The target is 5-hydroxyisourate hydrolase from Actinocorallia, in a sequence that may be a single domain of the protein: MSITIKVVDTVQGRPARDIPARLDAYDGTTWGPVGEDVTDAAGRIAFDAPGDGPFRARLGVGQYFRSAFPEVQVIFDPAAGRSLHVHIAPHAYSAAVVAE
The binder is a nanobody, numbered sequentially along the chain, and its starting sequence was: QVQLQESGGGLVQPGGSLRLSCAASGFTFLILFMGWFRQAPGKEREFVAASSMFSGLTNYADSVKGRFTISTDNAKNTVYLQMNSLNSGDTAVYYCAATRSGKYGVVSPEEYAYWGQGTQVTVSS

The two are predicted to dock like this:
């Protein structure tokens, strides 16, 4: 299935480019890697992920900000939506799963 | 203008060890993966090992598993290849490669955008 991650810099109100991210898929016992990429100019990454999840997104926010969060990890169920929207600031973040 | 500089190649006896280094410079963007390929005379370039510069995820060709270890120094954008228990089948030119993205595995040369000049490794009795 296609899994999309979008990252937004809420301090500047713009997409967060060049955020490294890894997507993992759970196989019922352990987390296996799906892939790694960096966000594009629109702040987006897309993965072609096997199985039905759950998935874990690992975002290297510390590469973008000098942040309280060197890395942000979000575990999510793709049944609720296949687009993960993450808004970042140096001391806060939020994550939402969006149906597409 | 990205440059990859390999070092550490040479002549070694069977059963010996070598350590290769590759430093990346001249880039203004994140390098996500760095790795090693090798090419023996008359053969196609083959994958050896790669590491994520973000997560530390590693991947190895089956022919080198248990003998070779890849490691990184992210502060220096440098990747290392420790090669142990070398045999004549390991004789090749070893190329460092880098890219800003890739799928799990990252084993295809086509996924790597940047290449070093190569360093010769020769295993002979």
């Amino acid at each position: 299935m296609s899994i999309t991650i979008k990252v937004v810099d809420t301090v500047q109100g713009r997409p967060a480019r060049d955020i490294p991210a890894r997507l993992d898929a759970y196989d019922g016992t352990t987390w296996g890697p799906v892939g790694e990429d960096v966000t594009d100019a629109a702040g987006r990454i897309a993965f072609d992920a096997p199985g039905d999840g759950p998935f874990r997104a690992r975002l290297g926010v510390g590469q973008y900000f000098r942040s309280a969060f060197p890395e942000v990890q979000v575990i999510f169920d793709p049944a609720a939506g296949r687009s993960l929207h993450v808004h970042i600031a140096p001391h806060a973040y939020s994550a939402a799963v969006v149906a597409e | 203008q990205v440059q990859l500089q390999e070092s550490g190649g040479g002549l070694v006896q069977p059963g010996g060890s070598l350590r290769l280094s590759c430093a990346a410079s001249g880039f203004t963007f994140l390098i996500l993966f760095m790795g090693w390929f090798r090419q023996a005379p008359g053969k196609e370039r083959e994958f050896v090992a790669a590491s994520s510069m973000f997560s530390g995820l590693t991947n190895y060709a089956d022919s080198v598993k248990g003998r070779f270890t890849i490691s990184t120094d992210n502060a220096k954008n440098t990747v290392y290849l420790q090669m142990n228990s070398l045999n004549s089948g390991d004789t090749a030119v070893y190329y460092c490669a880098a890219t800003r993205s890739g799928k799990y595995g990252v084993v295809s040369p086509e996924e790597y955008a940047y290449w070093g000049q190569g360093t010769q490794v020769t295993v002979s009795s």

Every structure and every binding outcome described here was computed by a structure prediction model; none was measured.

The nanobody sat on a surface built mostly from the target's strands, with acidic residues (D18, E36, D37) close to small nonpolar ones (P20, A21). At the start, CDR1 placed L30 on the target's P20, L32 on E36 and D37, and F33 on E36. In CDR2, S52 and S55 hydrogen-bonded to the target's E36, F54 covered P20, A21 and G60, and L57 lay on P33. In CDR3, R100 formed a salt bridge with the target's D18, though with R17's like charge nearby, and Y104 rested on P33 and V34. This starting design was the first baseline; each candidate below was compared with the best design up to that point.

The first candidate was F54M/G102L. With it, the binder was predicted to bind the target far less avidly than the baseline. F54 had covered P20, A21 and G60, while G102 only just reached E36. The model could not place the new candidate reliably, so its contacts are unknown. Methionine has no aromatic ring to lay over that patch, which may have mattered, but the two swaps were not separated.

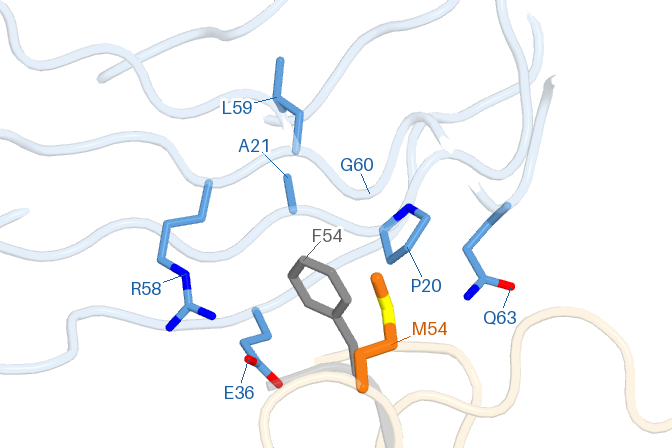
F54M is shown with the old side chain in gray, the new one in orange and the target's P20, A21, E36, R58, L59, G60 and Q63 in blue, the variant laid onto the earlier design's pose. In every panel, a dashed line is a polar contact in that particular model; a bond that most other predictions lack is treated as absent in the text.

Next came S55R alone. Predicted binding came out far weaker than for the baseline, which stayed in place. S55 was a small CDR2 residue hydrogen-bonded to the target's E36. Arginine's positive charge might have been expected to suit that acid, so charge does not explain the loss. Its much greater size is a likelier cause, though no trustworthy pose was available to check.

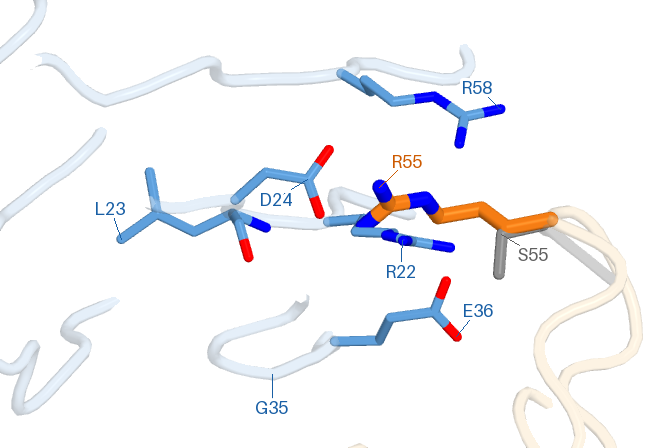
S55R is laid onto the earlier design's pose, with the target's R22, L23, D24, G35, E36 and R58 drawn.

The following candidate paired L32H in CDR1 with F54H in CDR2. With both in place, the target was predicted to be engaged far worse than by the baseline. L32 had touched E36 and D37, and F54 had covered P20, A21 and G60. Histidine is more polar than either residue it replaced, which probably suited the nonpolar patch under position 54 poorly. The interface could not be modelled with confidence, and the blame cannot be divided.

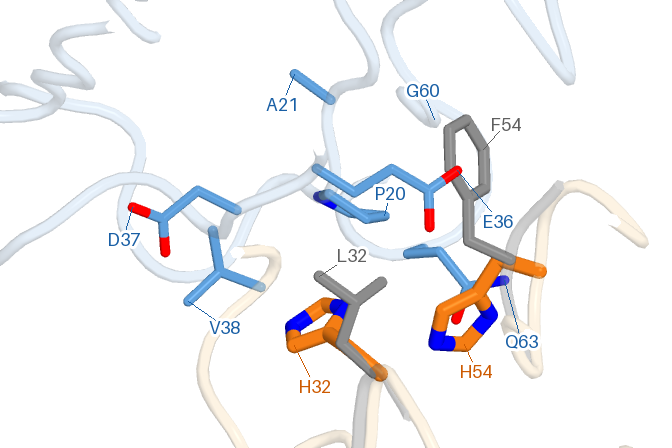
L32H and F54H are laid onto the earlier design's pose, beside the target's P20, A21, E36, D37, V38, G60 and Q63.

F33Y/S52T/F54L was tried against the same baseline. It was predicted to prove a far inferior binder. F33 had packed against E36, S52 had hydrogen-bonded to that same residue, and F54 had covered the P20 patch. Leucine is smaller than phenylalanine and lacks its ring, so cover over P20 and A21 may have shrunk. With no dependable pose and three swaps at once, that remains a guess.

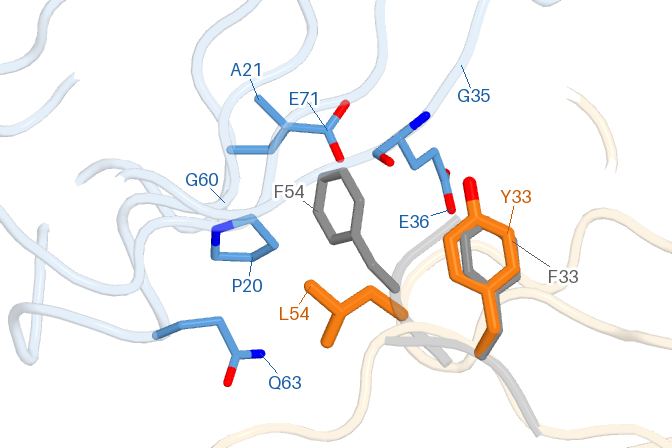
F33Y and F54L are laid onto the earlier design's pose, with the target's P20, A21, G35, E36, G60, Q63 and E71 drawn.

F54W was then tested by itself. With it, the binder was predicted to bind the target more avidly, and it became the new baseline. W54 kept the contacts with P20, A21 and G60 and added E36, R58, L59, Q63 and E71. The larger aromatic side chain plausibly gained by covering more of the target. Around it, L32 now also reached V38, S101 hydrogen-bonded to D37, and Y104 no longer held a steady contact.

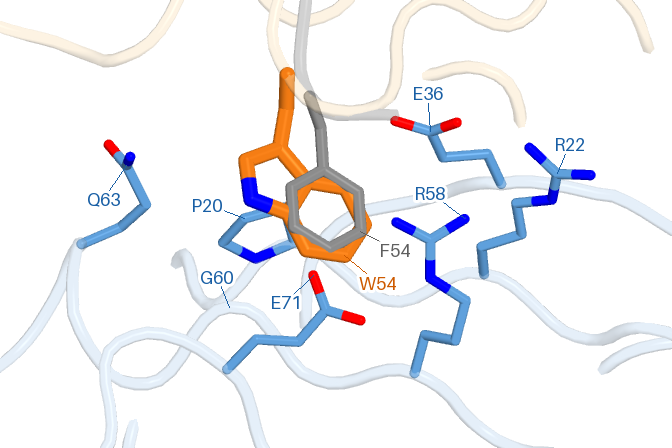
F54W is shown among the target's P20, R22, E36, R58, G60, Q63 and E71.

L30N/F33L/S52T was built on that design. Predicted binding came out weaker than for the baseline, so W54 was carried forward without these swaps. N30 lost L30's packing on P20 and came only loosely near D18, while L33 held no steady contact where F33 had packed on E36. T52 kept the hydrogen bond to E36 and also packed against it. The loss of nonpolar and aromatic contact in CDR1 probably outweighed what was gained, including new backbone hydrogen bonds from W54 and S55 to E36.

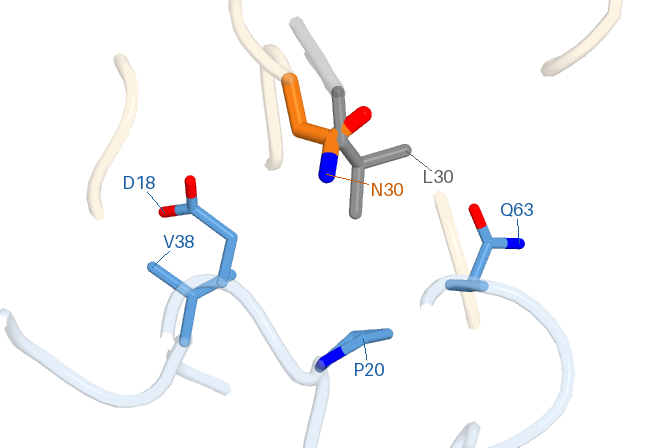
L30N is shown near the target's D18, P20, V38 and Q63.

L30Q/L32E changed CDR1 again. With both installed, the target was predicted to be engaged far worse than by the baseline. L30 had packed on P20, and L32 on E36, D37 and V38. A glutamate at 32 would bring negative charge towards two acidic target residues, and repulsion is a reasonable suspicion. The model offered no firm pose, and L30Q may have contributed too.

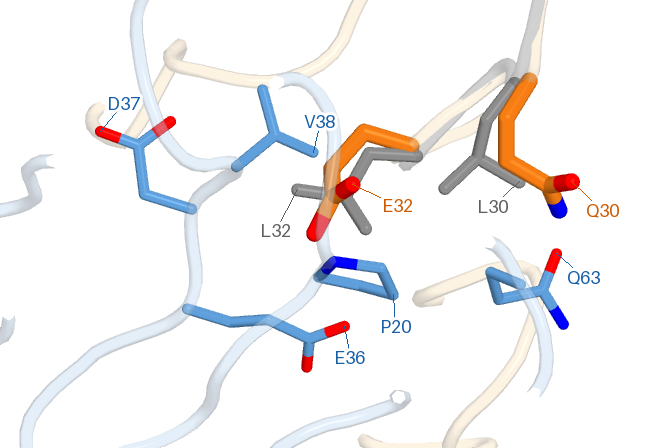
L30Q and L32E are laid onto the earlier design's pose, with the target's P20, E36, D37, V38 and Q63 drawn.

F33H/L57Y/R100H altered all three loops. It was predicted to prove a far inferior binder, and the baseline held. The residues replaced had packed on E36 (F33), packed on P33 (L57) and formed a salt bridge with D18 (R100). Histidine is less dependably charged than arginine, so the salt bridge may have weakened. The new contacts could not be resolved, and no single swap can be held responsible.

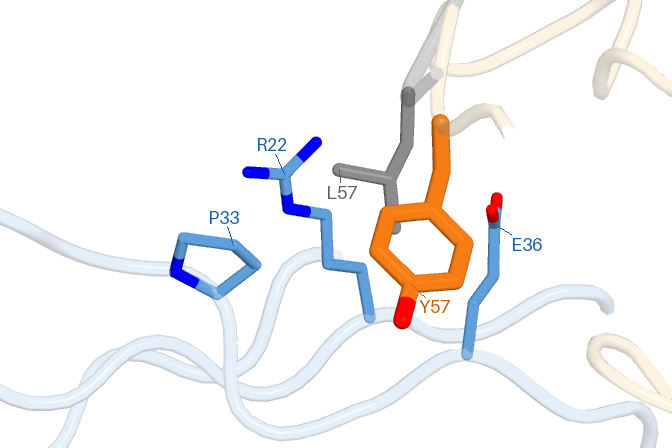
L57Y is shown near the target's R22, P33 and E36.

Y104Q was a single swap in CDR3. With it, the binder was predicted to bind the target just as before, and the baseline was kept. Y104 had no steady target contact in this baseline, and neither did Q104. Exchanging one unengaged side chain for another would be expected to change little.

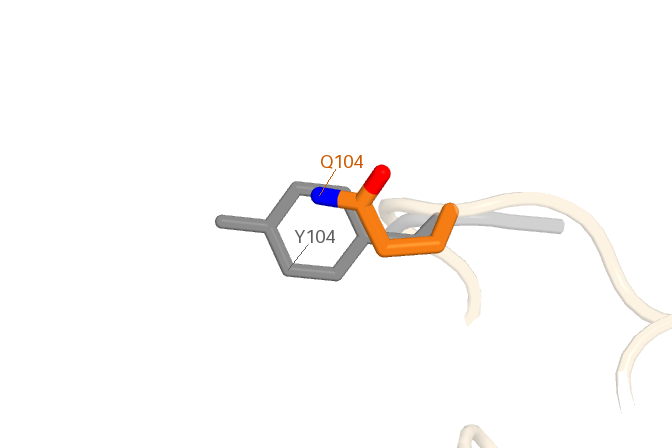
Y104Q is shown at its position in CDR3, where no target residue is close enough to be drawn.

F33R/S55T/G102H followed. Predicted binding came out far weaker than for the baseline. F33 had packed on E36, S55 had hydrogen-bonded to it, and G102 had made only slight contact with E36 and D37. An arginine near those acids might have looked favorable on charge alone, so the contacts do not explain the result. No reliable pose emerged to show what went wrong.

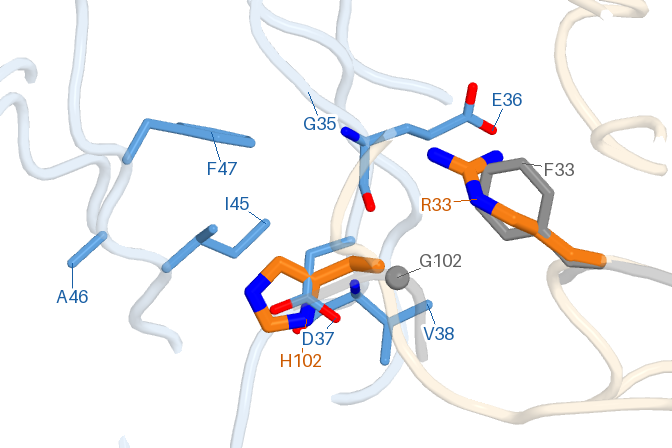
F33R and G102H are laid onto the earlier design's pose, beside the target's G35, E36, D37, V38, I45, A46 and F47.

G102N isolated one of those CDR3 positions. With it in place, the target was predicted to be engaged worse than by the baseline. G102 had barely reached E36 and D37, whereas N102 formed a hydrogen bond between its own backbone and that of E36. An added hydrogen bond would not normally weaken binding, so the listed contacts leave this loss unexplained.

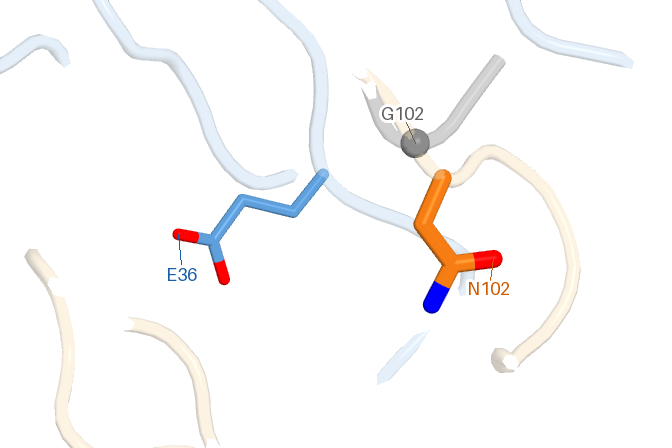
G102N is shown beside the target's E36.

S52T/S55D/R100T was the next candidate. It was predicted to prove a far inferior binder. Both serines had hydrogen-bonded to E36, and R100 had formed the salt bridge with D18. Threonine at 100 carries no charge to pair with D18, and aspartate at 55 adds a negative charge near E36, so unfavorable electrostatics are a fair inference. The pose was too uncertain to confirm it or to separate the swaps.

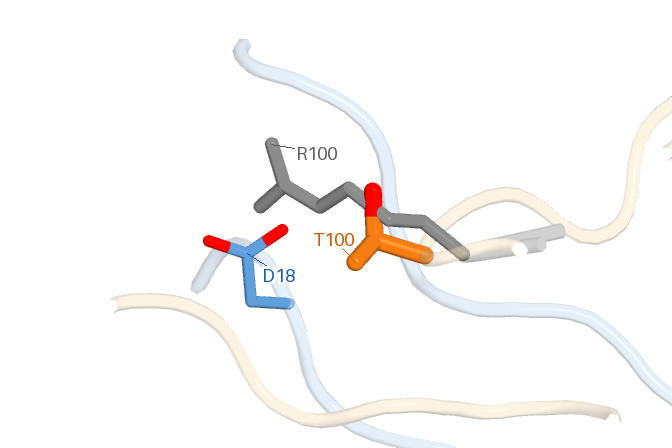
R100T is laid onto the earlier design's pose, with the target's D18 drawn.

L30I/L57T/G102P again touched all three loops. With these swaps, the binder was predicted to bind the target more avidly, and the trio became the new baseline. I30 packed on D18, P20 and V38, where L30 had touched only P20. T57 gave up L57's packing on P33 for a hydrogen bond to R22, and P102 stayed at the edge of E36 and D37. R100, itself unchanged, also packed on V38 and hydrogen-bonded to the backbone of T39. These added contacts probably helped, but the credit belongs to the set.

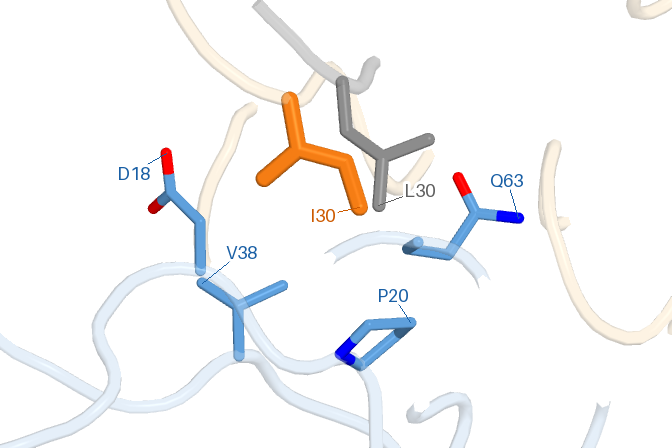
L30I is shown near the target's D18, P20, V38 and Q63.

S55R/R100I/S101G was tried on this improved design. Predicted binding came out far weaker than for the baseline. The swaps replaced S55, bonded to E36; R100, which held D18, V38 and the backbone of T39; and S101, bonded to D37. Isoleucine cannot form a salt bridge with D18, a likely cost, and S55R had already done badly alone on the starting design. The model settled on no clear pose.

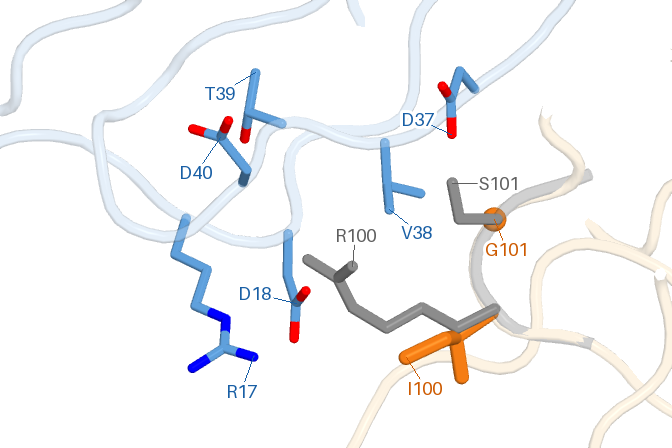
R100I and S101G are laid onto the earlier design's pose, with the target's R17, D18, D37, V38, T39 and D40 drawn.

F33I/S52N/K103R came next. With all three in place, the target was predicted to be engaged far worse than by the baseline. F33 had packed on E36, S52 had hydrogen-bonded to it, and K103 had only brushed D37. Isoleucine lacks phenylalanine's aromatic ring, which may have cost contact at E36. Without a credible pose, the share of each swap is unknown.

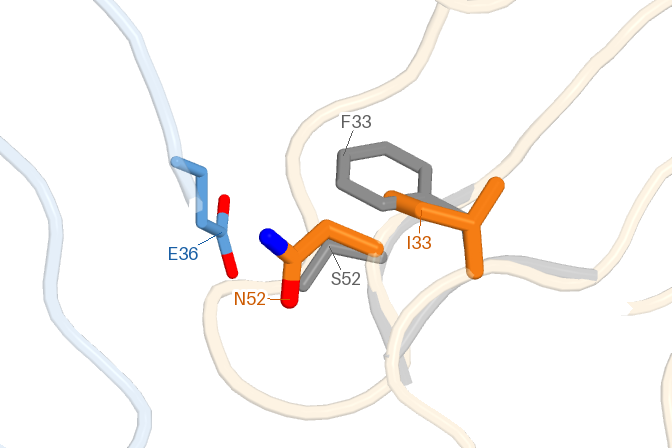
F33I and S52N are laid onto the earlier design's pose, beside the target's E36.

Y104Q returned, now joined by E111Q. The pair was predicted to prove a superior binder, and it replaced the baseline. Q104 now hydrogen-bonded to the backbone of V34 and D48 and packed on F47, where Y104 had held no steady contact. Residue 111 touched nothing before or after, while P102 newly packed on D37. Glutamine's polar side chain plausibly suited the exposed backbone, but the part played by E111Q is unresolved.

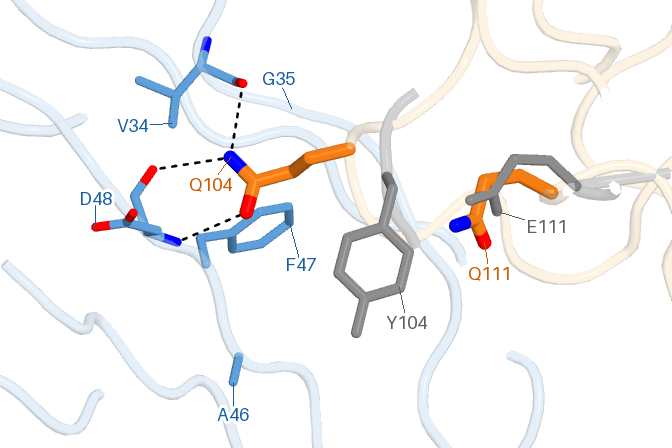
Y104Q and E111Q are shown with the target's V34, G35, A46, F47 and D48.

That last candidate was the best of the run, with predicted binding far stronger than the starting design's. Its sequence was: QVQLQESGGGLVQPGGSLRLSCAASGFTFIILFMGWFRQAPGKEREFVAASSMWSGTTNYADSVKGRFTISTDNAKNTVYLQMNSLNSGDTAVYYCAATRSPKQGVVSPEQYAYWGQGTQVTVSS

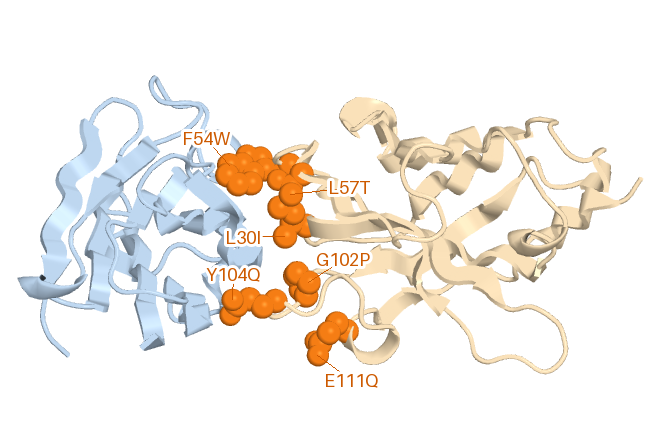
The whole final complex is shown with the target in pale blue, the binder in pale orange and the side chains that differ from the start as orange spheres.

What the predictions favored was a broad aromatic residue at 54, over the target's P20, A21 and G60. Tryptophan there is the clearest lesson, because it was tested alone; methionine, histidine and leucine failed only in company. Position 55 favored a small serine beside E36: arginine failed alone, and threonine and aspartate failed in combinations. Serine at 52 and phenylalanine at 33 also served E36, and no candidate that changed either one improved, though neither was tested singly.

At 30, a nonpolar side chain looked best against P20 and V38, with isoleucine in a winning set and asparagine and glutamine in losing ones. Leucine at 32 is worth keeping, and acidic replacements facing E36 and D37 are best avoided. Arginine at 100 suited D18, and every set that removed it fell far behind. Serine at 101 bonded to D37 and was lost only in a failed set.

The remaining advice is more tentative. Threonine at 57 and proline at 102 arrived together in a winning set, while asparagine at 102 was worse alone. Glutamine at 104 was neutral by itself in an earlier baseline and useful only later, alongside E111Q, so its value may depend on the surrounding loop.